# Fitting a minibinder to a HEPN AbiJ-N-terminal domain-containing protein

The site on this HEPN AbiJ-N-terminal domain-containing protein posed a mixed chemical problem. Its largely helical surface set aromatic and aliphatic side chains among acidic and basic ones, so a 69-residue minibinder had to cover nonpolar groups without stranding charges. All structures and binding outcomes here were computed, not measured.

Target sequence: MKFSQRLGKASSVKQLQIDSIDDDLKNGLWNAITIFIINNHIEANNLGHYNQFDDLCKNMWHNFYKLPIDTIPHYDSLKTKFIRDSFFQGDWLNVYEHIEFLANIRFIDSNRFMEFCNVIFEREFSGYRFIDGLISPITNESEIEEIEMSIQNSGHFTSLKGVNIHLKSALEKLSDRKSPDYRNSIKESISAIESVAKVISENEKDSLGSALDKIKGKIKLHSALERGFKQLYGYTSDSDGIRHALMENPNCDFEDAKYMLVSSSAFINYLIVKAGKAGITFI

Starting binder: MRFSDDDRRVARQFRSLLNRFRETGDREVFEAALSFLAEFVEDPDDNPEGRYVASSLLIELFRFLRKSS

Predicted structure:
């Protein structure tokens, strides 16, 4: 808490920044770019024959700015000035697009860059976080941990590759800042559940309902959990489960897509652990 | 989005029961916590807030179950 906040001369809490970006957040994110990307690439160039900063700039000009690469300035200071000017002159979308693009370019410290950005996002009350290399409008730490854990767990085994692909697609679809696809994000989350159920049941032809019934026989699910999961994913004969509501709702929103991704991730994380304890081997 | 009084009551009761089970190991308390959650998930309020409360409780439950086994 700053001195001015302790004296009551400034607000003690910023409002969550969703469709805006203040100077504190923007400057903090530029500092992340400076520390983890610009300084590291310039130092590498000075120490060797390989020009990593030229390669980064060619990638940025061609793929991000979509500018002729022959307009890249000769001097590193002018390259940096161009990137800085572009970063600060744009709107809030432009800032997030820059940092997401840079985080996905090959360089040594990309994980630390994203971790540092998430500290800045939290400090400055950004409505966004890095999750699996994507800027996502999910800020709850528990929700993020479940999503990242499910992606990591499903990515560890070849037999769970389908689960991993569906989870990443679900996250990507709800995280698109320009054209989010909440309905297909929900479909991908449900498909991830179906995929893990089929792997555990050892039958790729099983419906989700049939696979869940077989999981009960292999993994001792508490009957209350089984009922809750069947209702959550829409397997009752009354057809009023959340899956039916969300899949048939033409006005699906972000909260619906997030609910399904978080719930699916938590369930998948649980199923993977329980399957392992029940002696089910994932290849 | 607004939380109903029933949703907040269910969430508080579930967390209280789960904490009591964590402290005592009493299986009947655990069964009561599961019953509260199962009823809420099986028949959620027809609103987005009910789904949000349900996901939060599911995370707490699955984390507890992973650690306890």
């Amino acid at each position: 808490m700053k001195f001015s906040q302790r004296l009551g001369k400034a607000s003690s809490v910023k409002q969550l920044q969703i469709d805006s970006i203040d100077d504190d957040l923007k400057n903090g994110l530029w500092n992340a770019i400076t520390i983890f990307i610009i300084n590291n690439h310039i130092e590498a160039n000075n120490l060797g024959h390989y020009n990593q900063f030229d390669d980064l700039c060619k990638n940025m000009w061609h793929n991000f700015y979509k500018l002729p690469i022959d307009t890249i300035p000769h001097y590193d200071s002018l390259k940096t000035k161009f990137i800085r000017d572009s970063f600060f002159q744009g709107d809030w979308l432009n800032v997030y697009e820059h940092i997401e693009f840079l985080a996905n370019i090959r360089f040594i410290d990309s994980n630390r860059f994203m971790e540092f950005c998430n500290v800045i996002f939290e400090r400055e009350f950004s409505g966004y976080r890095f999750i699996d290399g994507l800027i996502s409008p999910i800020t709850n730490e528990s929700e993020i941990e479940e999503i990242e854990m499910s992606i990591q767990n499903s990515g560890h085994f070849t037999s769970l590759k389908g689960v991993n692909i569906h989870l990443k697609s679900a996250l990507e679809k709800l995280s698109d800042r320009k054209s989010p696809d909440y309905r297909n994000s929900i479909k991908e989350s449900i498909s991830a559940i179906e995929s893990v159920a089929k792997v555990i049941s050892e039958n790729e032809k099983d419906s989700l309902g049939s696979a869940l019934d077989k999981i009960k026989g292999k993994i001792k699910l508490h009957s209350a959990l089984e009922r809750g999961f069947k209702q959550l994913y829409g397997y009752t004969s009354d057809s009023d489960g959340i899956r039916h509501a969300l899949m048939e709702n033409p006005n699906c929103d972000f909260e619906d897509a997030k609910y399904m991704l978080v719930s699916s991730s938590a369930f998948i994380n649980y199923l993977i652990v329980k399957a392992g304890k029940a002696g089910i081997t994932f290849i | 989005m607004r939380f109903s009084d029933d949703d907040r009551r269910v969430a508080r009761q579930f967390r209280s029961l789960l904490n009591r089970f964590r402290e005592t190991g009493d299986r009947e308390v655990f069964e009561a916590a599961l019953s509260f959650l199962a009823e809420f998930v099986e028949d959620p309020d027809d609103n987005p807030e009910g789904r949000y409360v349900a996901s939060s409780l599911l995370i707490e439950l699955f984390r507890f179950l992973r650690k306890s086994s």

The starting design could not be placed reliably on the target. Every edit refers to the binder.

## 1. F30L/S55T

F30L/S55T was predicted to improve binding and became the running best. A defined complex emerged, with L30 against target H222 and T55 against target E143 and V262. Threonine's extra methyl group may have suited the valine, but neither edit was tested alone.

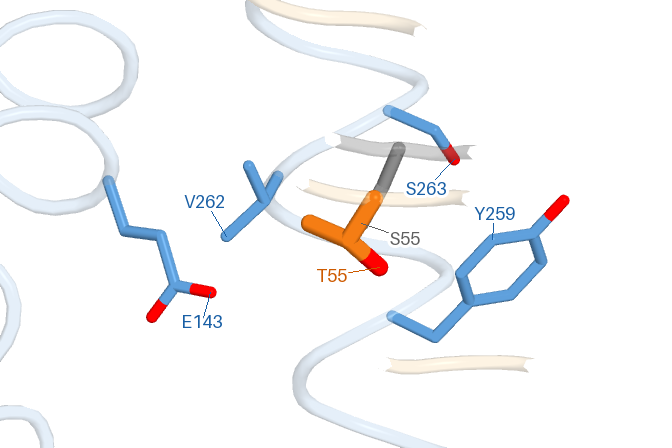
S55T is shown with the old side chain in gray, the new in orange, and target E143, Y259, V262 and S263 in blue. Throughout, dashed lines are the polar contacts of just the one model drawn; the text counts only contacts that most of the models share.

## 2. V41L/R51A/I59V

In silico, the V41L/R51A/I59V variant's affinity declined, and it was discarded. Its placement became uncertain. R51 had formed a salt bridge with target D256 and rested against Y259. Alanine's inability to do likewise was a plausible cause, though the other edits could have contributed.

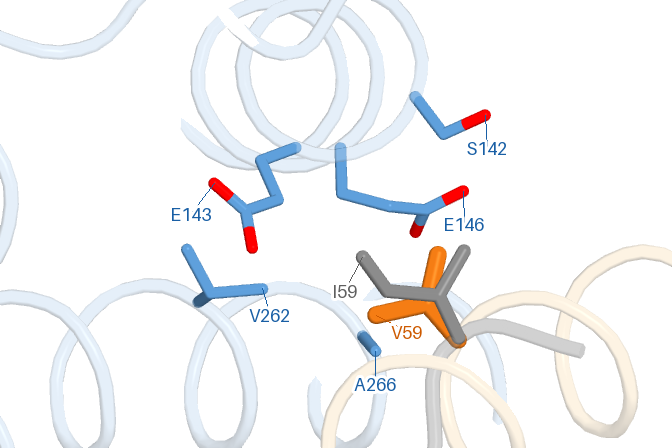
I59V is shown near target S142, E143, E146 and V262.

## 3. L34I/F62Y

The L34I/F62Y variant was expected to bind less tightly and was dropped. L34 had touched target L225, while F62 lay among target F229, A266, F267 and Y270. A hydroxyl in that nonpolar pocket, or altered branching at position 34, may explain why no convincing complex formed.

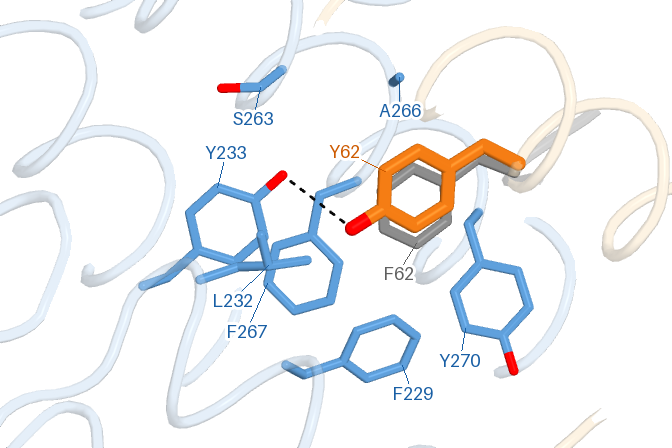
F62Y is shown among target F229, A266, F267 and Y270.

## 4. E31K

With E31K, predicted affinity was lowered, so glutamate stayed. E31 had contacted target A224 and formed a salt bridge with R227. Lysine presumably turned that attraction into repulsion, and the binder no longer had a clear position.

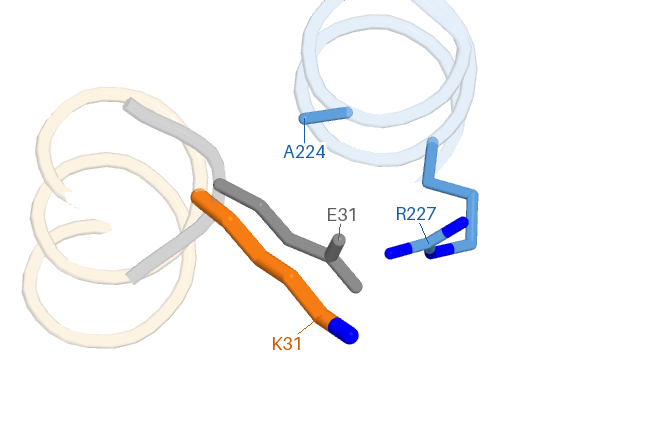
E31K is overlaid on the earlier design's pose beside target A224 and R227.

## 5. L30V/R63H

L30V/R63H rendered the modelled binder less sticky and was rejected. Its placement was unreliable. R63 had hydrogen-bonded to target S142 and paired with E145 and E146, a role that the shorter, mostly neutral histidine probably could not fill. V30 may also have fallen short of target H222.

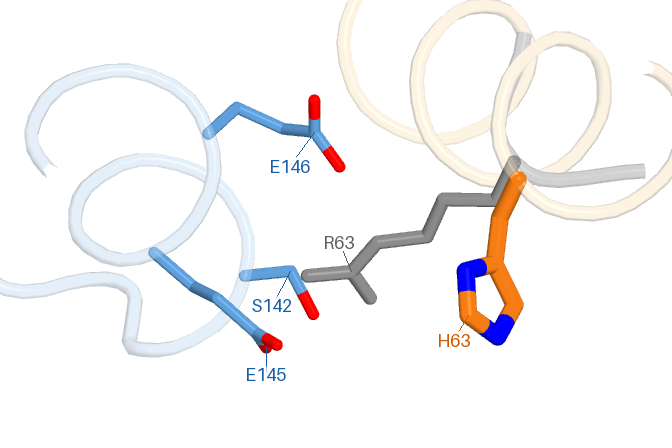
R63H is shown with target S142, E145 and E146.

## 6. I59F/S68K

Grafting I59F/S68K onto the running best greatly loosened its predicted grip, and neither edit was kept. I59 had fitted against target S142, E143, E146 and V262, where phenylalanine may have been too bulky. S68 had made a backbone hydrogen bond to target K277, which lysine might repel. No dependable complex remained to check either idea.

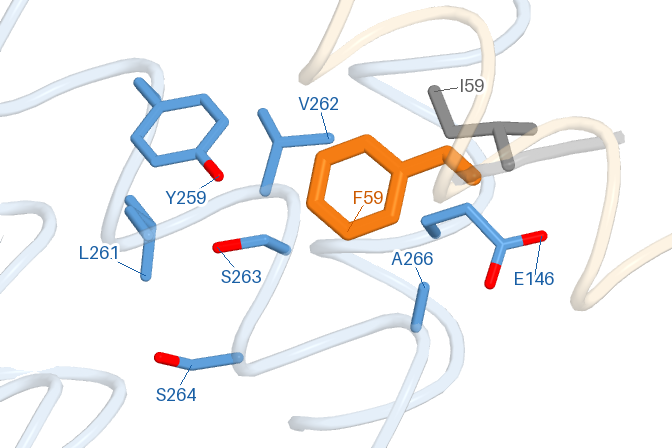
I59F is overlaid on the earlier design's pose near target E146, V262, S263 and A266.

## 7. V41L

V41L was predicted to make little difference to binding, and valine stayed. V41 had grazed target Y259, and leucine merely brushed Y259 and G228. Binder L58 gained contact with target F229, without evident benefit.

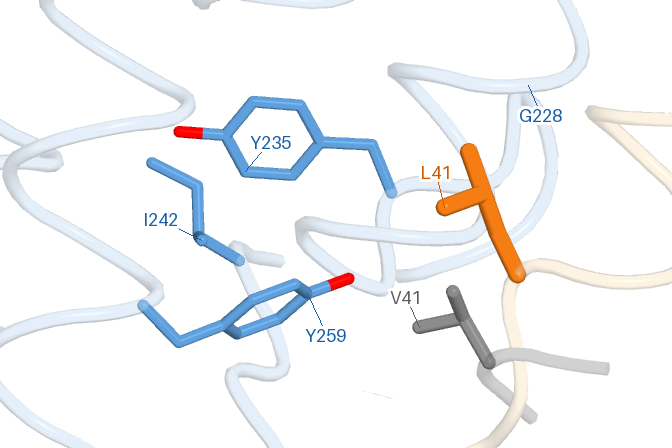
V41L is shown with target G228, Y235, I242 and Y259.

## 8. V41Y/I59N

The V41Y/I59N variant's computed affinity declined sharply, and it was set aside. The binder lost its defined placement. Polar asparagine probably replaced isoleucine poorly against target V262, while tyrosine may have crowded target Y259.

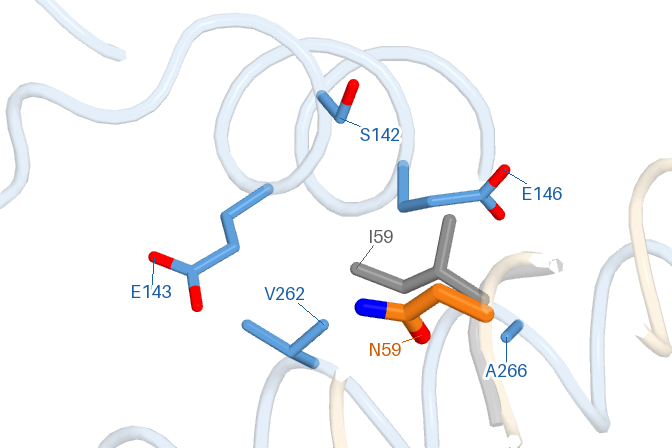
I59N is shown near target S142, E143, E146 and V262.

## 9. F62V/R63K

The F62V/R63K variant was expected to bind less tightly and was not retained. Its position on the target was unresolved. Valine likely underfilled the pocket that F62 had occupied. Lysine kept the positive charge but lacked arginine's broad hydrogen-bonding group for engaging target S142, E145 and E146 together.

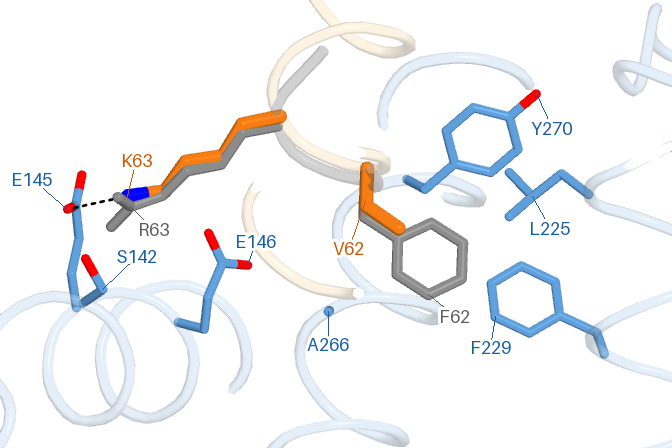
F62V/R63K is shown with target S142, E145, E146, F229, A266 and Y270.

## 10. R27E

With R27E, predicted affinity was raised, giving a new running best. Arginine had only skimmed target H222 and A224. Glutamate lay against H222 and hydrogen-bonded to both that residue and the A224 backbone, suggesting that this spot suited a hydrogen-bond acceptor.

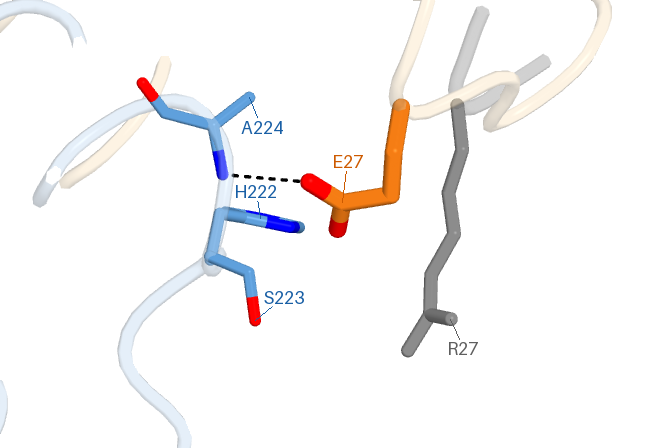
R27E is shown beside target H222, S223 and A224.

## 11. Y52E/S69D

Y52E/S69D rendered the modelled binder stickier, and both edits were carried forward. Position 52 gave up a hydrogen bond to target N140 and found no lasting partner. Terminal residue 69 exchanged a backbone hydrogen bond to target K274 for a salt bridge with K277. That charge pair may have supplied the gain, although it was not isolated.

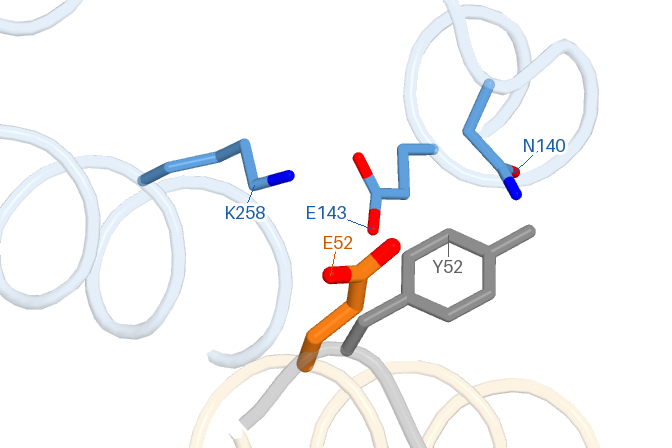
Y52E is shown with target N140, E143 and K258.

## 12. F40V/I59V

Grafting F40V/I59V onto the running best left its predicted grip about unchanged, and the pair was not adopted. Position 40 had no consistent target contact either way. V59 kept target S142 and E146 but lost E143 and V262. New contacts from binder P48 to target E255 and binder T55 to target Y259 perhaps compensated.

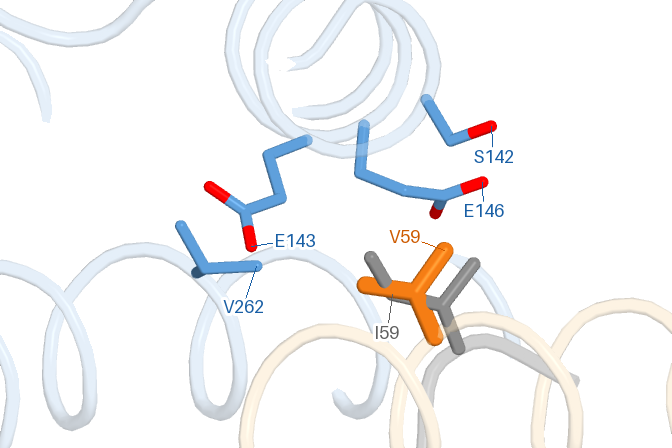
I59V is shown beside target S142, E143, E146 and V262.

## 13. E27Y/L65T

E27Y/L65T was predicted to impair binding severely and was discarded. Y27 touched target H222 and L225 but lacked glutamate's hydrogen bonds, while position 65 shifted from target Y270 to L225. Binder L30 lost target H222 and A224, and binder L34 traded target L225 for F229. Fresh contacts with target G241 and I242 apparently could not offset the disruption.

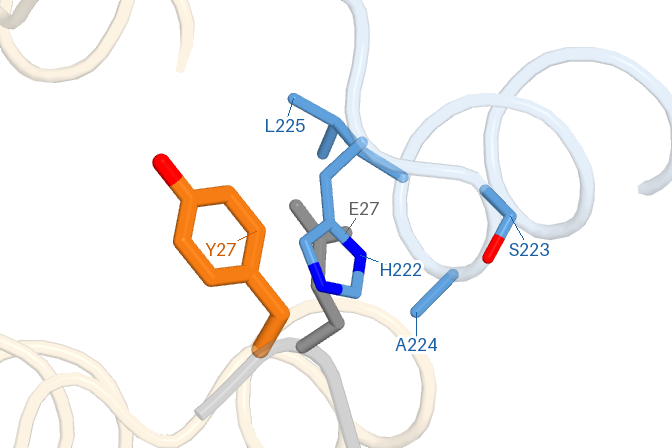
E27Y is shown with target H222, S223, A224 and L225.

## 14. E31A/P48I/I59V

In silico, the E31A/P48I/I59V variant's affinity was on par with the running best, which stood. A31 lost the salt bridge to target R227, but binder E28 took it over, possibly cushioning the loss. I48 reached target E255, and V59 touched only target E146.

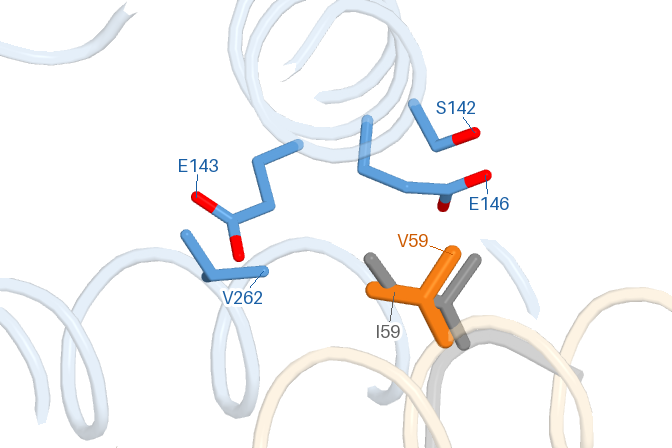
I59V is shown among target S142, E143, E146 and V262.

## 15. G50A/L58S/I59V

The G50A/L58S/I59V variant was expected to bind far more tightly and became the running best. Position 58 left target L232 and Y259 for S263, V59 retained only target E146, and A50 had no steady partner. These contacts did not explain so large a gain. Alanine may have stabilized the third helix, and smaller side chains may have let it settle better.

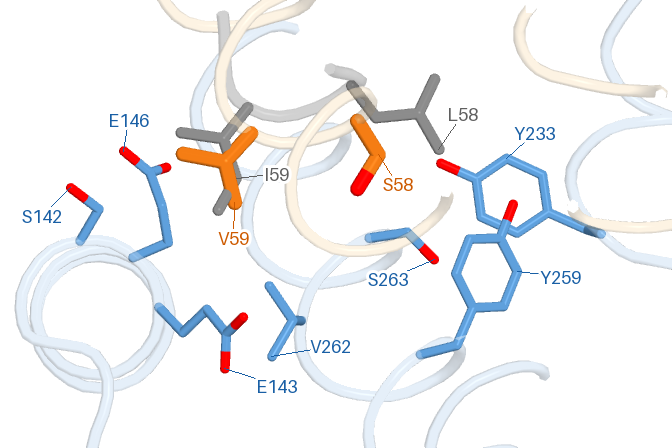
L58S and I59V are shown near target E146, Y259, V262 and S263.

## 16. D5P/S35Q

With D5P/S35Q, predicted affinity was neither clearly raised nor lowered, so both edits were left behind. Position 5 made no lasting target contact. Q35 gained a hydrogen bond to target Q231, which binder E42 also touched, but that bond may only have replaced one with water.

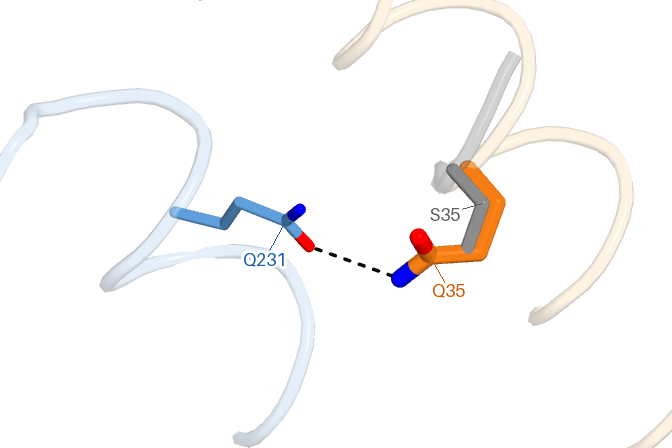
S35Q is shown beside target Q231.

## 17. V41L

In this background, V41L rendered the modelled binder far less sticky and was rejected. Both side chains touched target Y259. Binder L37 lost target L232, while binder R51 and F62 gained contacts, leaving no clear explanation. Since V41L had been neutral in variant 7, the intervening edits may have left less room for leucine.

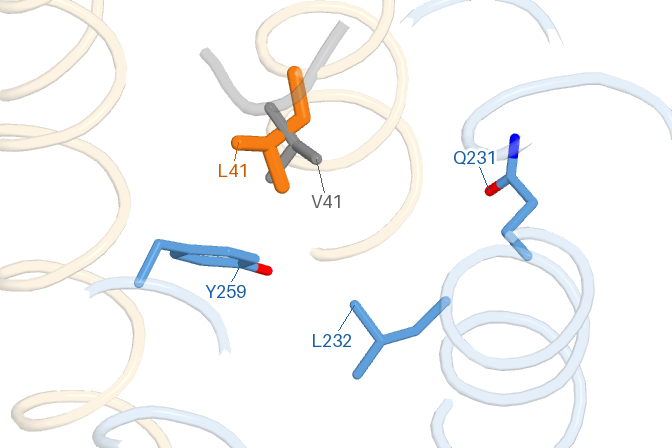
V41L is shown with target Q231, L232 and Y259.

## The resulting design

Variant 15 was the overall best, with a confidently modelled interface and far better predicted binding than the start. It carried R27E/F30L/G50A/Y52E/S55T/L58S/I59V/S69D.

Final binder: MRFSDDDRRVARQFRSLLNRFRETGDEEVLEAALSFLAEFVEDPDDNPEAREVATSLSVELFRFLRKSD

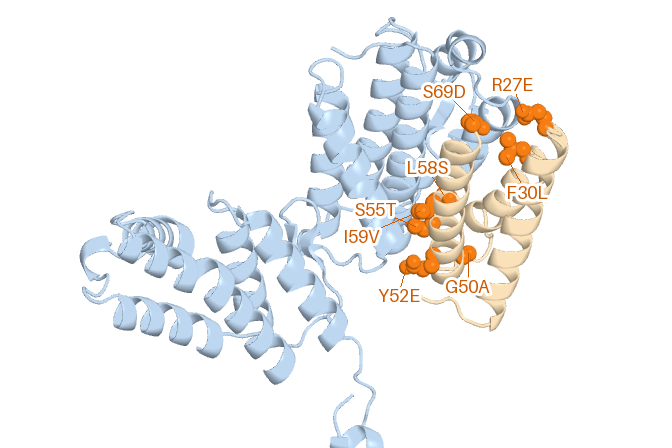
The final complex is shown with the target in pale blue, the binder in pale orange, and side chains differing from the start as orange spheres.

## What the target asked of a binder

The predictions favored a nonpolar center built from the binder's second and third helices. L30, L34 and L37 together covered target H222, A224, L225 and L232. V41 and T55 met target Y259, and F62 sat among target L225, A266, F267 and Y270. Small side chains at 58 and 59 did best, though only as tested together with A50.

Around that center, the predictions favored complementary polar groups: an acceptor at 27 for target H222 and the A224 backbone, and acids at 31 and 69 for target R227 and K274. Arginine at 51 paired with target D256, and arginines at 63 and 66 with the acidic patch around target E146. Binder E52 ultimately paired with target K258, despite nearby acids.

The clearest things to avoid, each supported by a single edit, were positive charge at 27 or 31 and leucine at 41 in the final background. Combined edits also argued, less directly, against replacing R51, F62 or R63, and against tyrosine at 27 or a bulky or polar residue at 59.